# Minibinder design against molybdopterin synthase sulfur carrier subunit

The target is the molybdopterin synthase sulfur carrier subunit from Scleractinia, or possibly one domain of it.

Target sequence: MEHVNNDSSEQVEVTVLFFAKSRELSEQRSAEIFIGKQLTGKDLISNIINNFPSLSGIQDSLVIAVNQNYIERDSLINFRGGEEVAVIPPISGG

Starting binder sequence: MSALEEIIEMLKKALDADDEEMIKEIEKIEKKVNKELGDDDSEDLKRLLRIVKKAIKNYPKDSHQIVKTLLQALIEIVESLLKEEEKKD

All structures and binding effects described here are computed predictions, not experimental measurements.

## Step 1: I66E + E76R

In the binder's fourth helix, Ile66 rests against target Tyr70 and Glu76 against target Ile91. Together, the swaps are predicted to impair binding, so the starting design remains the parent sequence.

Glu66 still reaches target Tyr70 but brings a negative charge near target Glu72. Arg76 leaves target Ile91 and only grazes the adjacent Ser92. Repulsion and lost packing may both contribute.

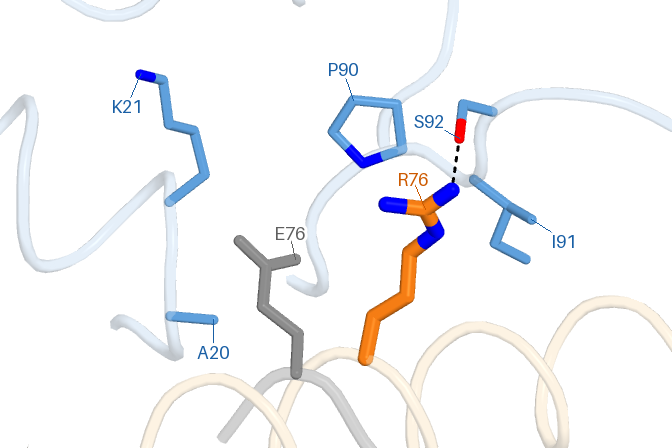
The E76R swap, with the old side chain in gray, the new one in orange, and target residues including Pro90, Ile91 and Ser92 in blue. In every panel, a dashed line is a polar contact in that particular model; the text goes by what most predictions agree on, which may be fewer bonds.

## Step 2: A73V

Binder Ala73, also in helix 4, makes only glancing contact with target Ala20, Ile88, Pro89 and Ile91. Valine here is predicted to improve binding and joins the parent sequence.

Val73 settles against target Ile88, and binder Glu76 gains hydrogen bonds to target Ser92, including its backbone. The branched side chain probably fills hydrophobic space that alanine leaves open.

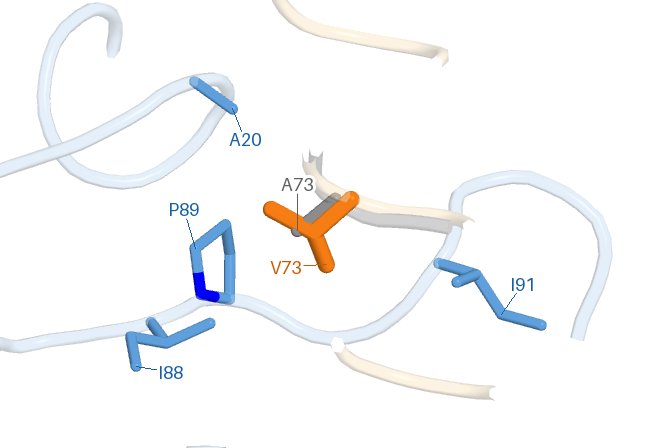
A73V beside target Ala20, Ile88, Pro89 and Ile91.

## Step 3: D44M + K54L

Both swaps lie in binder helix 3. Asp44 touches target Phe19 and forms salt bridges with target Arg23 and Arg29. Lys54 lies along target Gln68 and hydrogen-bonds to the backbone of target Asn67. The pair is predicted to impair binding severely and is dropped.

Met44 and Leu54 still touch target Phe19 and Gln68, respectively, but the salt bridges and backbone bond disappear. These losses seem to outweigh new contacts from binder Asn58 to target Asn69 and binder Val73 to target Ile91.

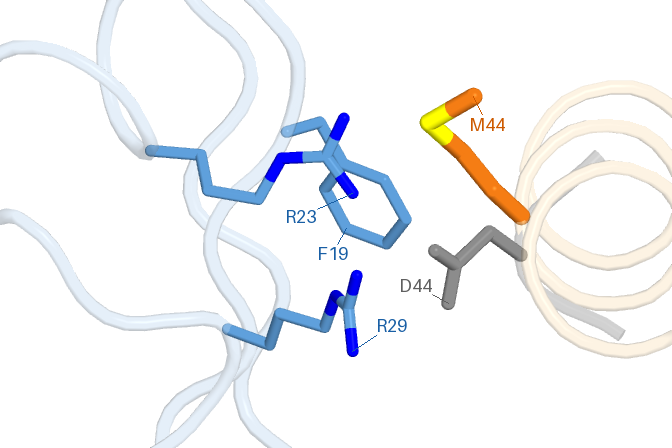
D44M with target Phe19, Arg23 and Arg29.

## Step 4: R47E + L48M

In helix 3, binder Arg47 contacts target Leu17 and forms a salt bridge with target Glu84, while binder Leu48 nestles against target Phe19 and Ile88. This step is predicted to impair binding, and the parent sequence stands.

Glu47 touches target Leu17 and Phe19 and hydrogen-bonds to target Gln68, but now faces Glu84 with a like charge. Met48 keeps leucine's partners. The cost could come from the charge reversal, methionine's greater flexibility, or both.

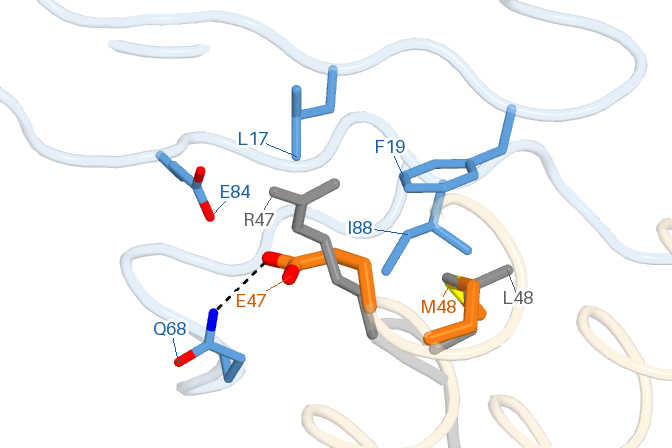
R47E + L48M among target Leu17, Phe19, Gln68, Glu84 and Ile88.

## Step 5: R50D + K54E + I66T + I77T

From binder helix 3, Arg50 hydrogen-bonds to target Gln68 and Lys54 to the backbone of target Asn67. From helix 4, Ile66 meets target Val63 and Tyr70, and Ile77 meets target Ala20. The combination is predicted to impair binding and is not kept.

Asp50 and Glu54 lie against target Gln68 without those hydrogen bonds. Thr66 loses target Val63, and Thr77 only brushes the target. Both polar and hydrophobic contacts thin out, so no single swap can be blamed.

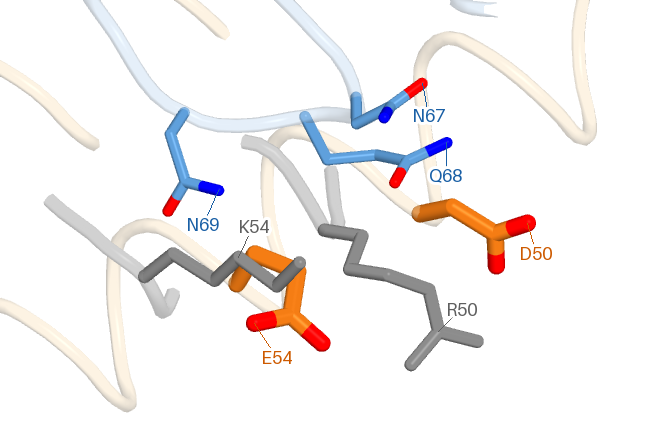
R50D + K54E near target Asn67, Gln68 and Asn69.

## Step 6: L48M + R50H + I66T + V73P

Binder Leu48 and Val73 share target Ile88, with Leu48 also touching target Phe19. Binder Arg50 bonds to target Gln68, and binder Ile66 covers target Val63 and Tyr70. The prediction is a large impairment of binding, and the swaps are discarded.

The variant cannot be placed reliably on the target. Proline is a plausible culprit, since it lacks the backbone NH that helix 4 needs, but its effect is not isolated.

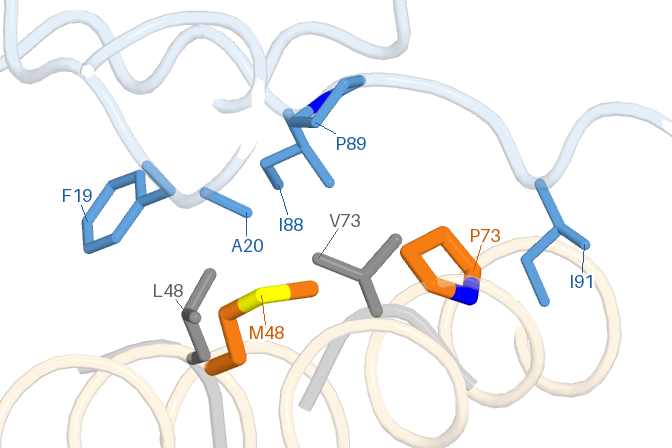
L48M + V73P with target Phe19, Ala20, Ile88, Pro89 and Ile91.

## Step 7: D44N + R47A + L48D + N58D

Along binder helix 3, Asp44 pairs with target Arg23 and Arg29, and Arg47 with target Glu84. Leu48 contacts target Phe19 and Ile88, while Asn58 skims target Asn69. These swaps are predicted to impair binding greatly, leaving the parent sequence as it is.

No dependable bound arrangement emerges. Removing salt-bridging charges while pushing a carboxylate against a hydrophobic patch is a likely explanation.

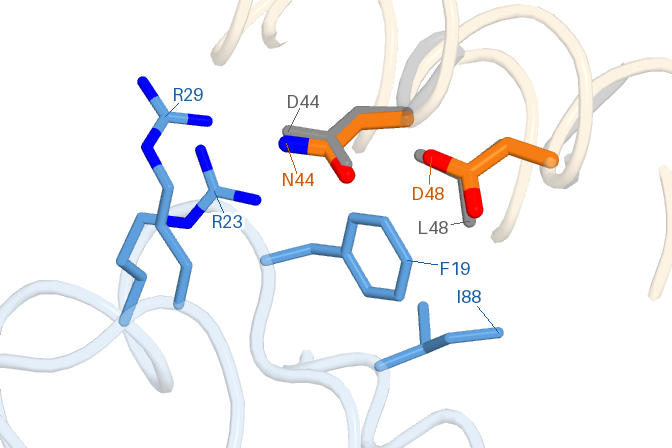
D44N + L48D overlaid on the earlier design's pose, with target Phe19, Arg23, Arg29 and Ile88.

## Step 8: R47I + K54N + Y59H + I66A

Binder Arg47 engages target Leu17 and Glu84, and binder Lys54 engages target Asn67 and Gln68. Tyr59, in the binder loop between helices 3 and 4, leans on target Tyr70, as does binder Ile66, which also reaches target Val63. The set is predicted to improve binding, and all four swaps carry forward.

His59 touches target Tyr70 and Glu72, hydrogen-bonding to the former's backbone and the latter's side chain. Asn54 bonds to the backbone of target Gln68, and Ile47 gives up the salt bridge and shifts to target Phe19. Ala66 keeps both its partners, and binder Thr69 now reaches target Val63. The new bonds and perhaps a closer fit may explain the gain, although binder Asp62 ends up near the like charge of target Glu72.

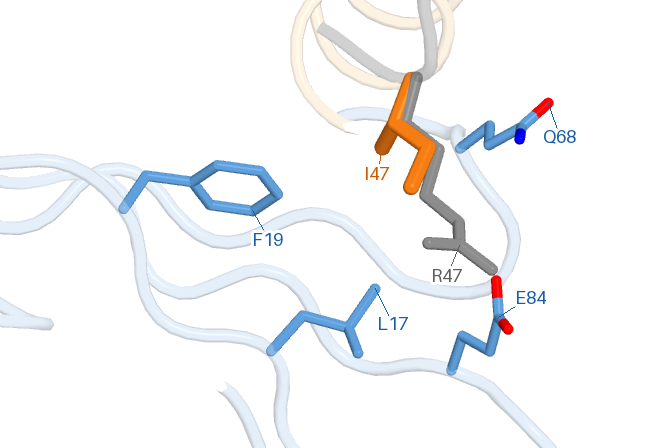
R47I with target Leu17, Phe19, Gln68 and Glu84.

## Step 9: A55Q

Binder Ala55, in helix 3, sits against target Tyr70. Glutamine is predicted to impair binding sharply, so alanine stays.

Gln55 still touches that tyrosine, but binder His59 loses its packing there, and binder Thr69 loses target Val63. The longer side chain probably wedges open a close-fitting region.

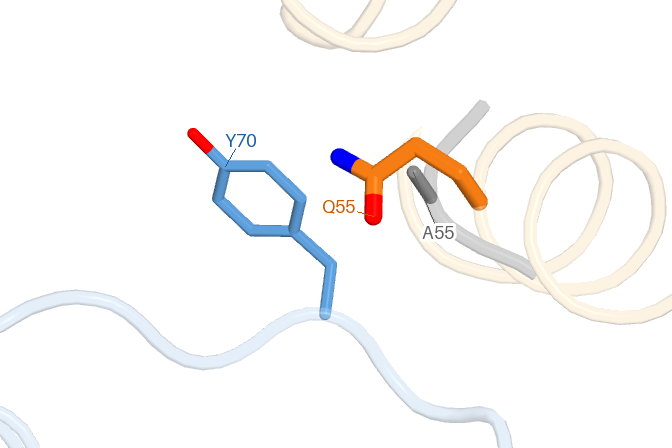
A55Q next to target Tyr70.

## Step 10: L48F

Binder Leu48 spans target Phe19 and Ile88. An aromatic ring in its place is predicted to impair binding heavily and is not adopted.

Phe48 retains both partners, yet farther along the interface binder His59 no longer rests on target Tyr70, and binder Thr69 parts from target Val63. Binder Asp62 also moves away from target Glu72. Such distant changes suggest that the extra bulk shifts how the binder sits.

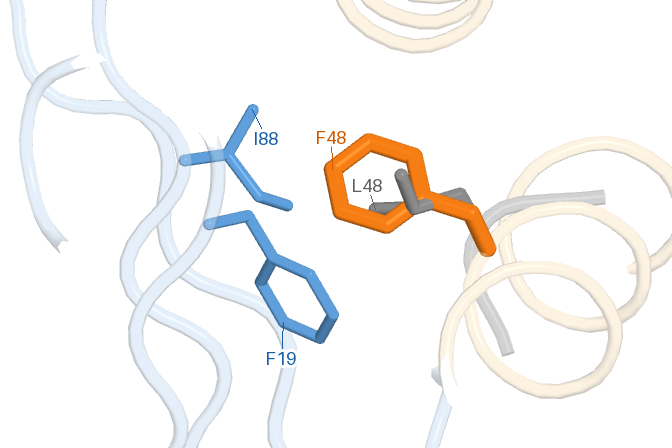
L48F with target Phe19 and Ile88.

## Step 11: A66F

Binder Ala66 faces target Val63 and Tyr70. The swap is predicted to impair binding, and the parent sequence keeps alanine.

Phe66 contacts the same pair, but the binder's His59, Asp62 and Thr69 show the same losses as in step 10. A large ring here seems to hold the surfaces apart.

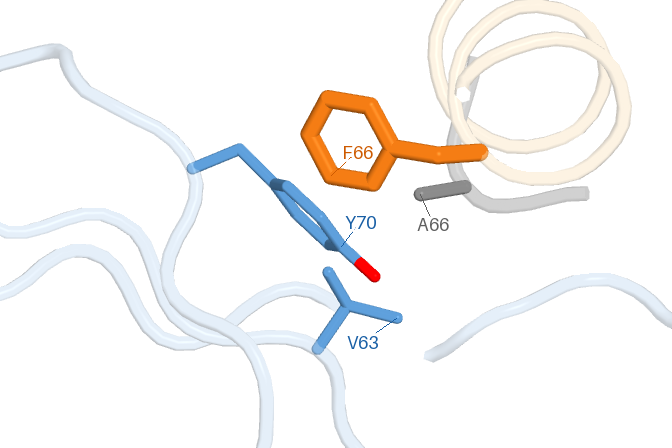
A66F beside target Val63 and Tyr70.

## Step 12: I47K + A55R + L70F + E76W

On the binder, Ile47, Ala55 and Leu70 touch target Phe19, Tyr70 and Ile88, respectively. Binder Glu76 hydrogen-bonds to the backbone of target Ser92. Binding is predicted to be severely impaired, and none of the swaps is retained.

The complex is too uncertain for contacts to be read. Crowding by Arg55 would agree with step 9, though any of the other swaps could contribute.

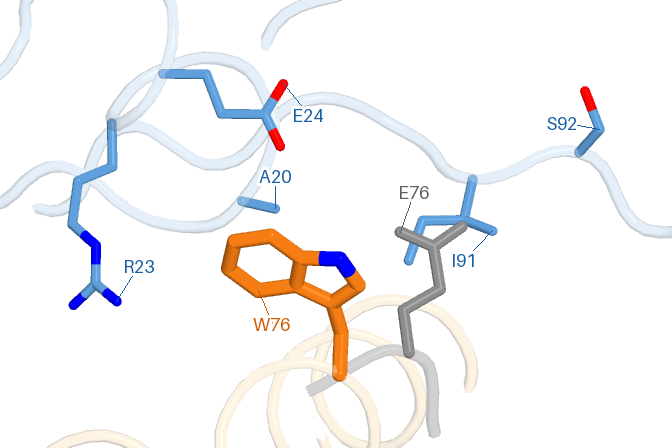
E76W among target Ala20, Arg23, Glu24, Ile91 and Ser92.

## Step 13: D62S

Asp62, in the binder loop, holds its negative charge close to target Glu72. Serine is predicted to improve binding and enters the parent sequence.

Ser62 hydrogen-bonds to that glutamate. The likely benefit is twofold: the neutral side chain removes a repulsion, and its hydroxyl gives the carboxylate a donor.

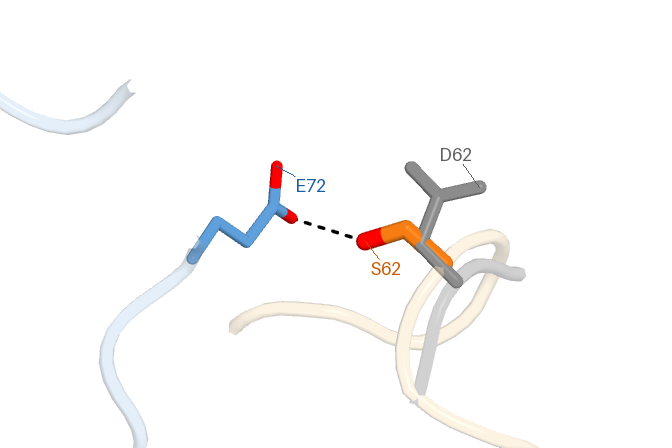
D62S next to target Glu72.

## Step 14: I26A + L70I

Binder Ile26, in helix 2, has no consistent contact with the target, whereas Leu70, in helix 4, meets target Ile88. The two swaps are predicted to improve binding, and both are kept.

Ile70 reaches target Val63 as well as Ile88, so its different branching may suit this patch better. Ala26 remains off the interface, and the contacts cannot explain any part it plays.

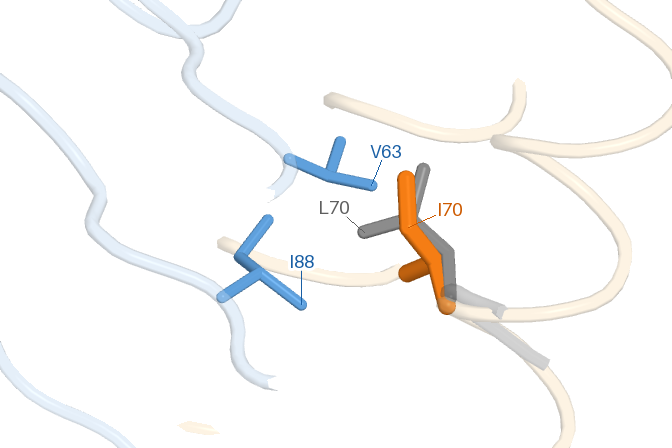
L70I with target Val63 and Ile88.

## Step 15: D41Q + H59Y + I70T + Q72E

Binder Asp41, in helix 3, has no lasting target partner, while binder His59 bonds to target Tyr70 and Glu72. In helix 4, Ile70 contacts target Val63 and Ile88, and Gln72 lies against target Ile91. This variant is predicted to impair binding and is set aside.

Tyr59 keeps the backbone bond to target Tyr70, but neither it nor binder Ser62 bonds to target Glu72. Thr70 trades its hydrophobic contacts for a hydrogen bond to target Tyr70. The binder's new Glu72 hardly reaches target Ile91, and Gln41 stays unengaged. The losses apparently exceed gains elsewhere around target Leu17 and Tyr70.

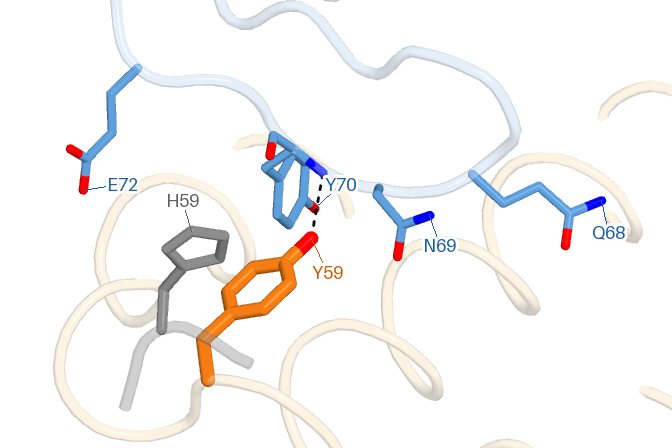
H59Y with target Gln68, Asn69, Tyr70 and Glu72.

## Step 16: D39P + Q72R

Binder Asp39, in helix 3, makes no regular target contact, and binder Gln72 touches target Ile91. Predicted binding is essentially unchanged, so the parent sequence is retained.

Pro39 likewise stays clear of the target, and Arg72 preserves the contact with target Ile91, probably through the aliphatic stem it shares with glutamine.

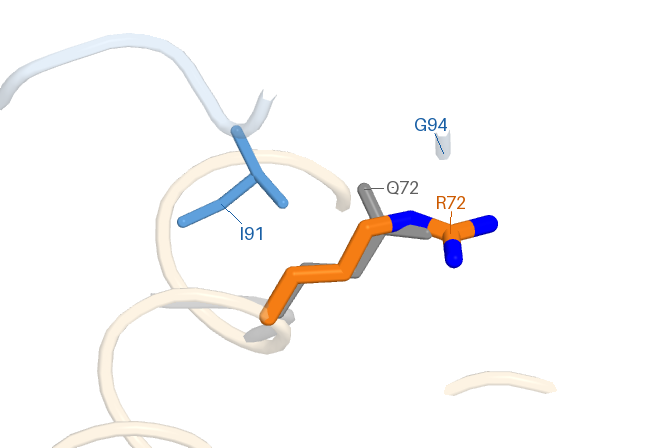
Q72R near target Ile91 and Gly94.

## The final design and what the target wants

The best design is the one from step 14, carrying I26A + R47I + K54N + Y59H + D62S + I66A + L70I + A73V. It is predicted to bind far better than the start, with a confidently modelled interface.

Final binder sequence: MSALEEIIEMLKKALDADDEEMIKEAEKIEKKVNKELGDDDSEDLKILLRIVKNAIKNHPKSSHQAVKTILQVLIEIVESLLKEEEKKD

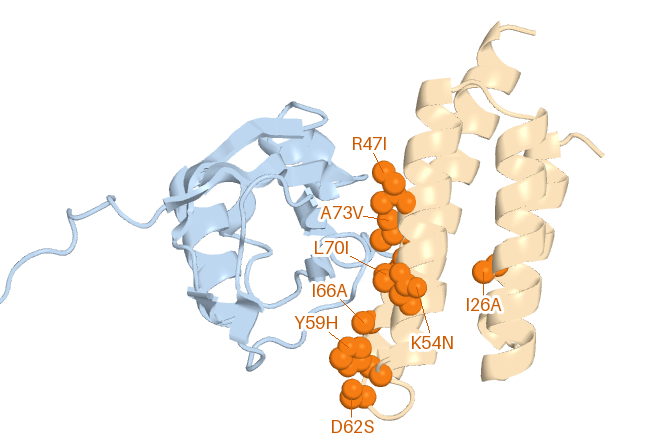
The whole final complex, with the target in pale blue, the binder in pale orange, and side chains that differ from the start as orange spheres.

The predictions favor medium-sized aliphatic side chains over the target's hydrophobic Phe19, Val63 and Ile88, supplied by binder Leu48, Ile70 and Val73. Binder Ile51 adds contact with target Ala65 and Gln68. Against target Tyr70, small residues are preferred, with alanine at binder positions 55 and 66.

Around this core, the favored design has matched polar partners. Binder Asp44 pairs with target Arg23 and Arg29, and binder His59 and Ser62 hydrogen-bond to target Glu72. Binder Asn54 bonds to the backbone of target Gln68, and binder Glu76 to target Ser92. Of the retained swaps, only A73V and D62S are tested alone, so the others are supported as groups.

The predictions argue against extra bulk at binder positions 48, 55 and 66, and against negative charge near target Glu72. With less certainty, they also disfavor an acid near target Glu84, loss of the Asp44 salt bridges, polar residues in the hydrophobic core, and proline within helix 4.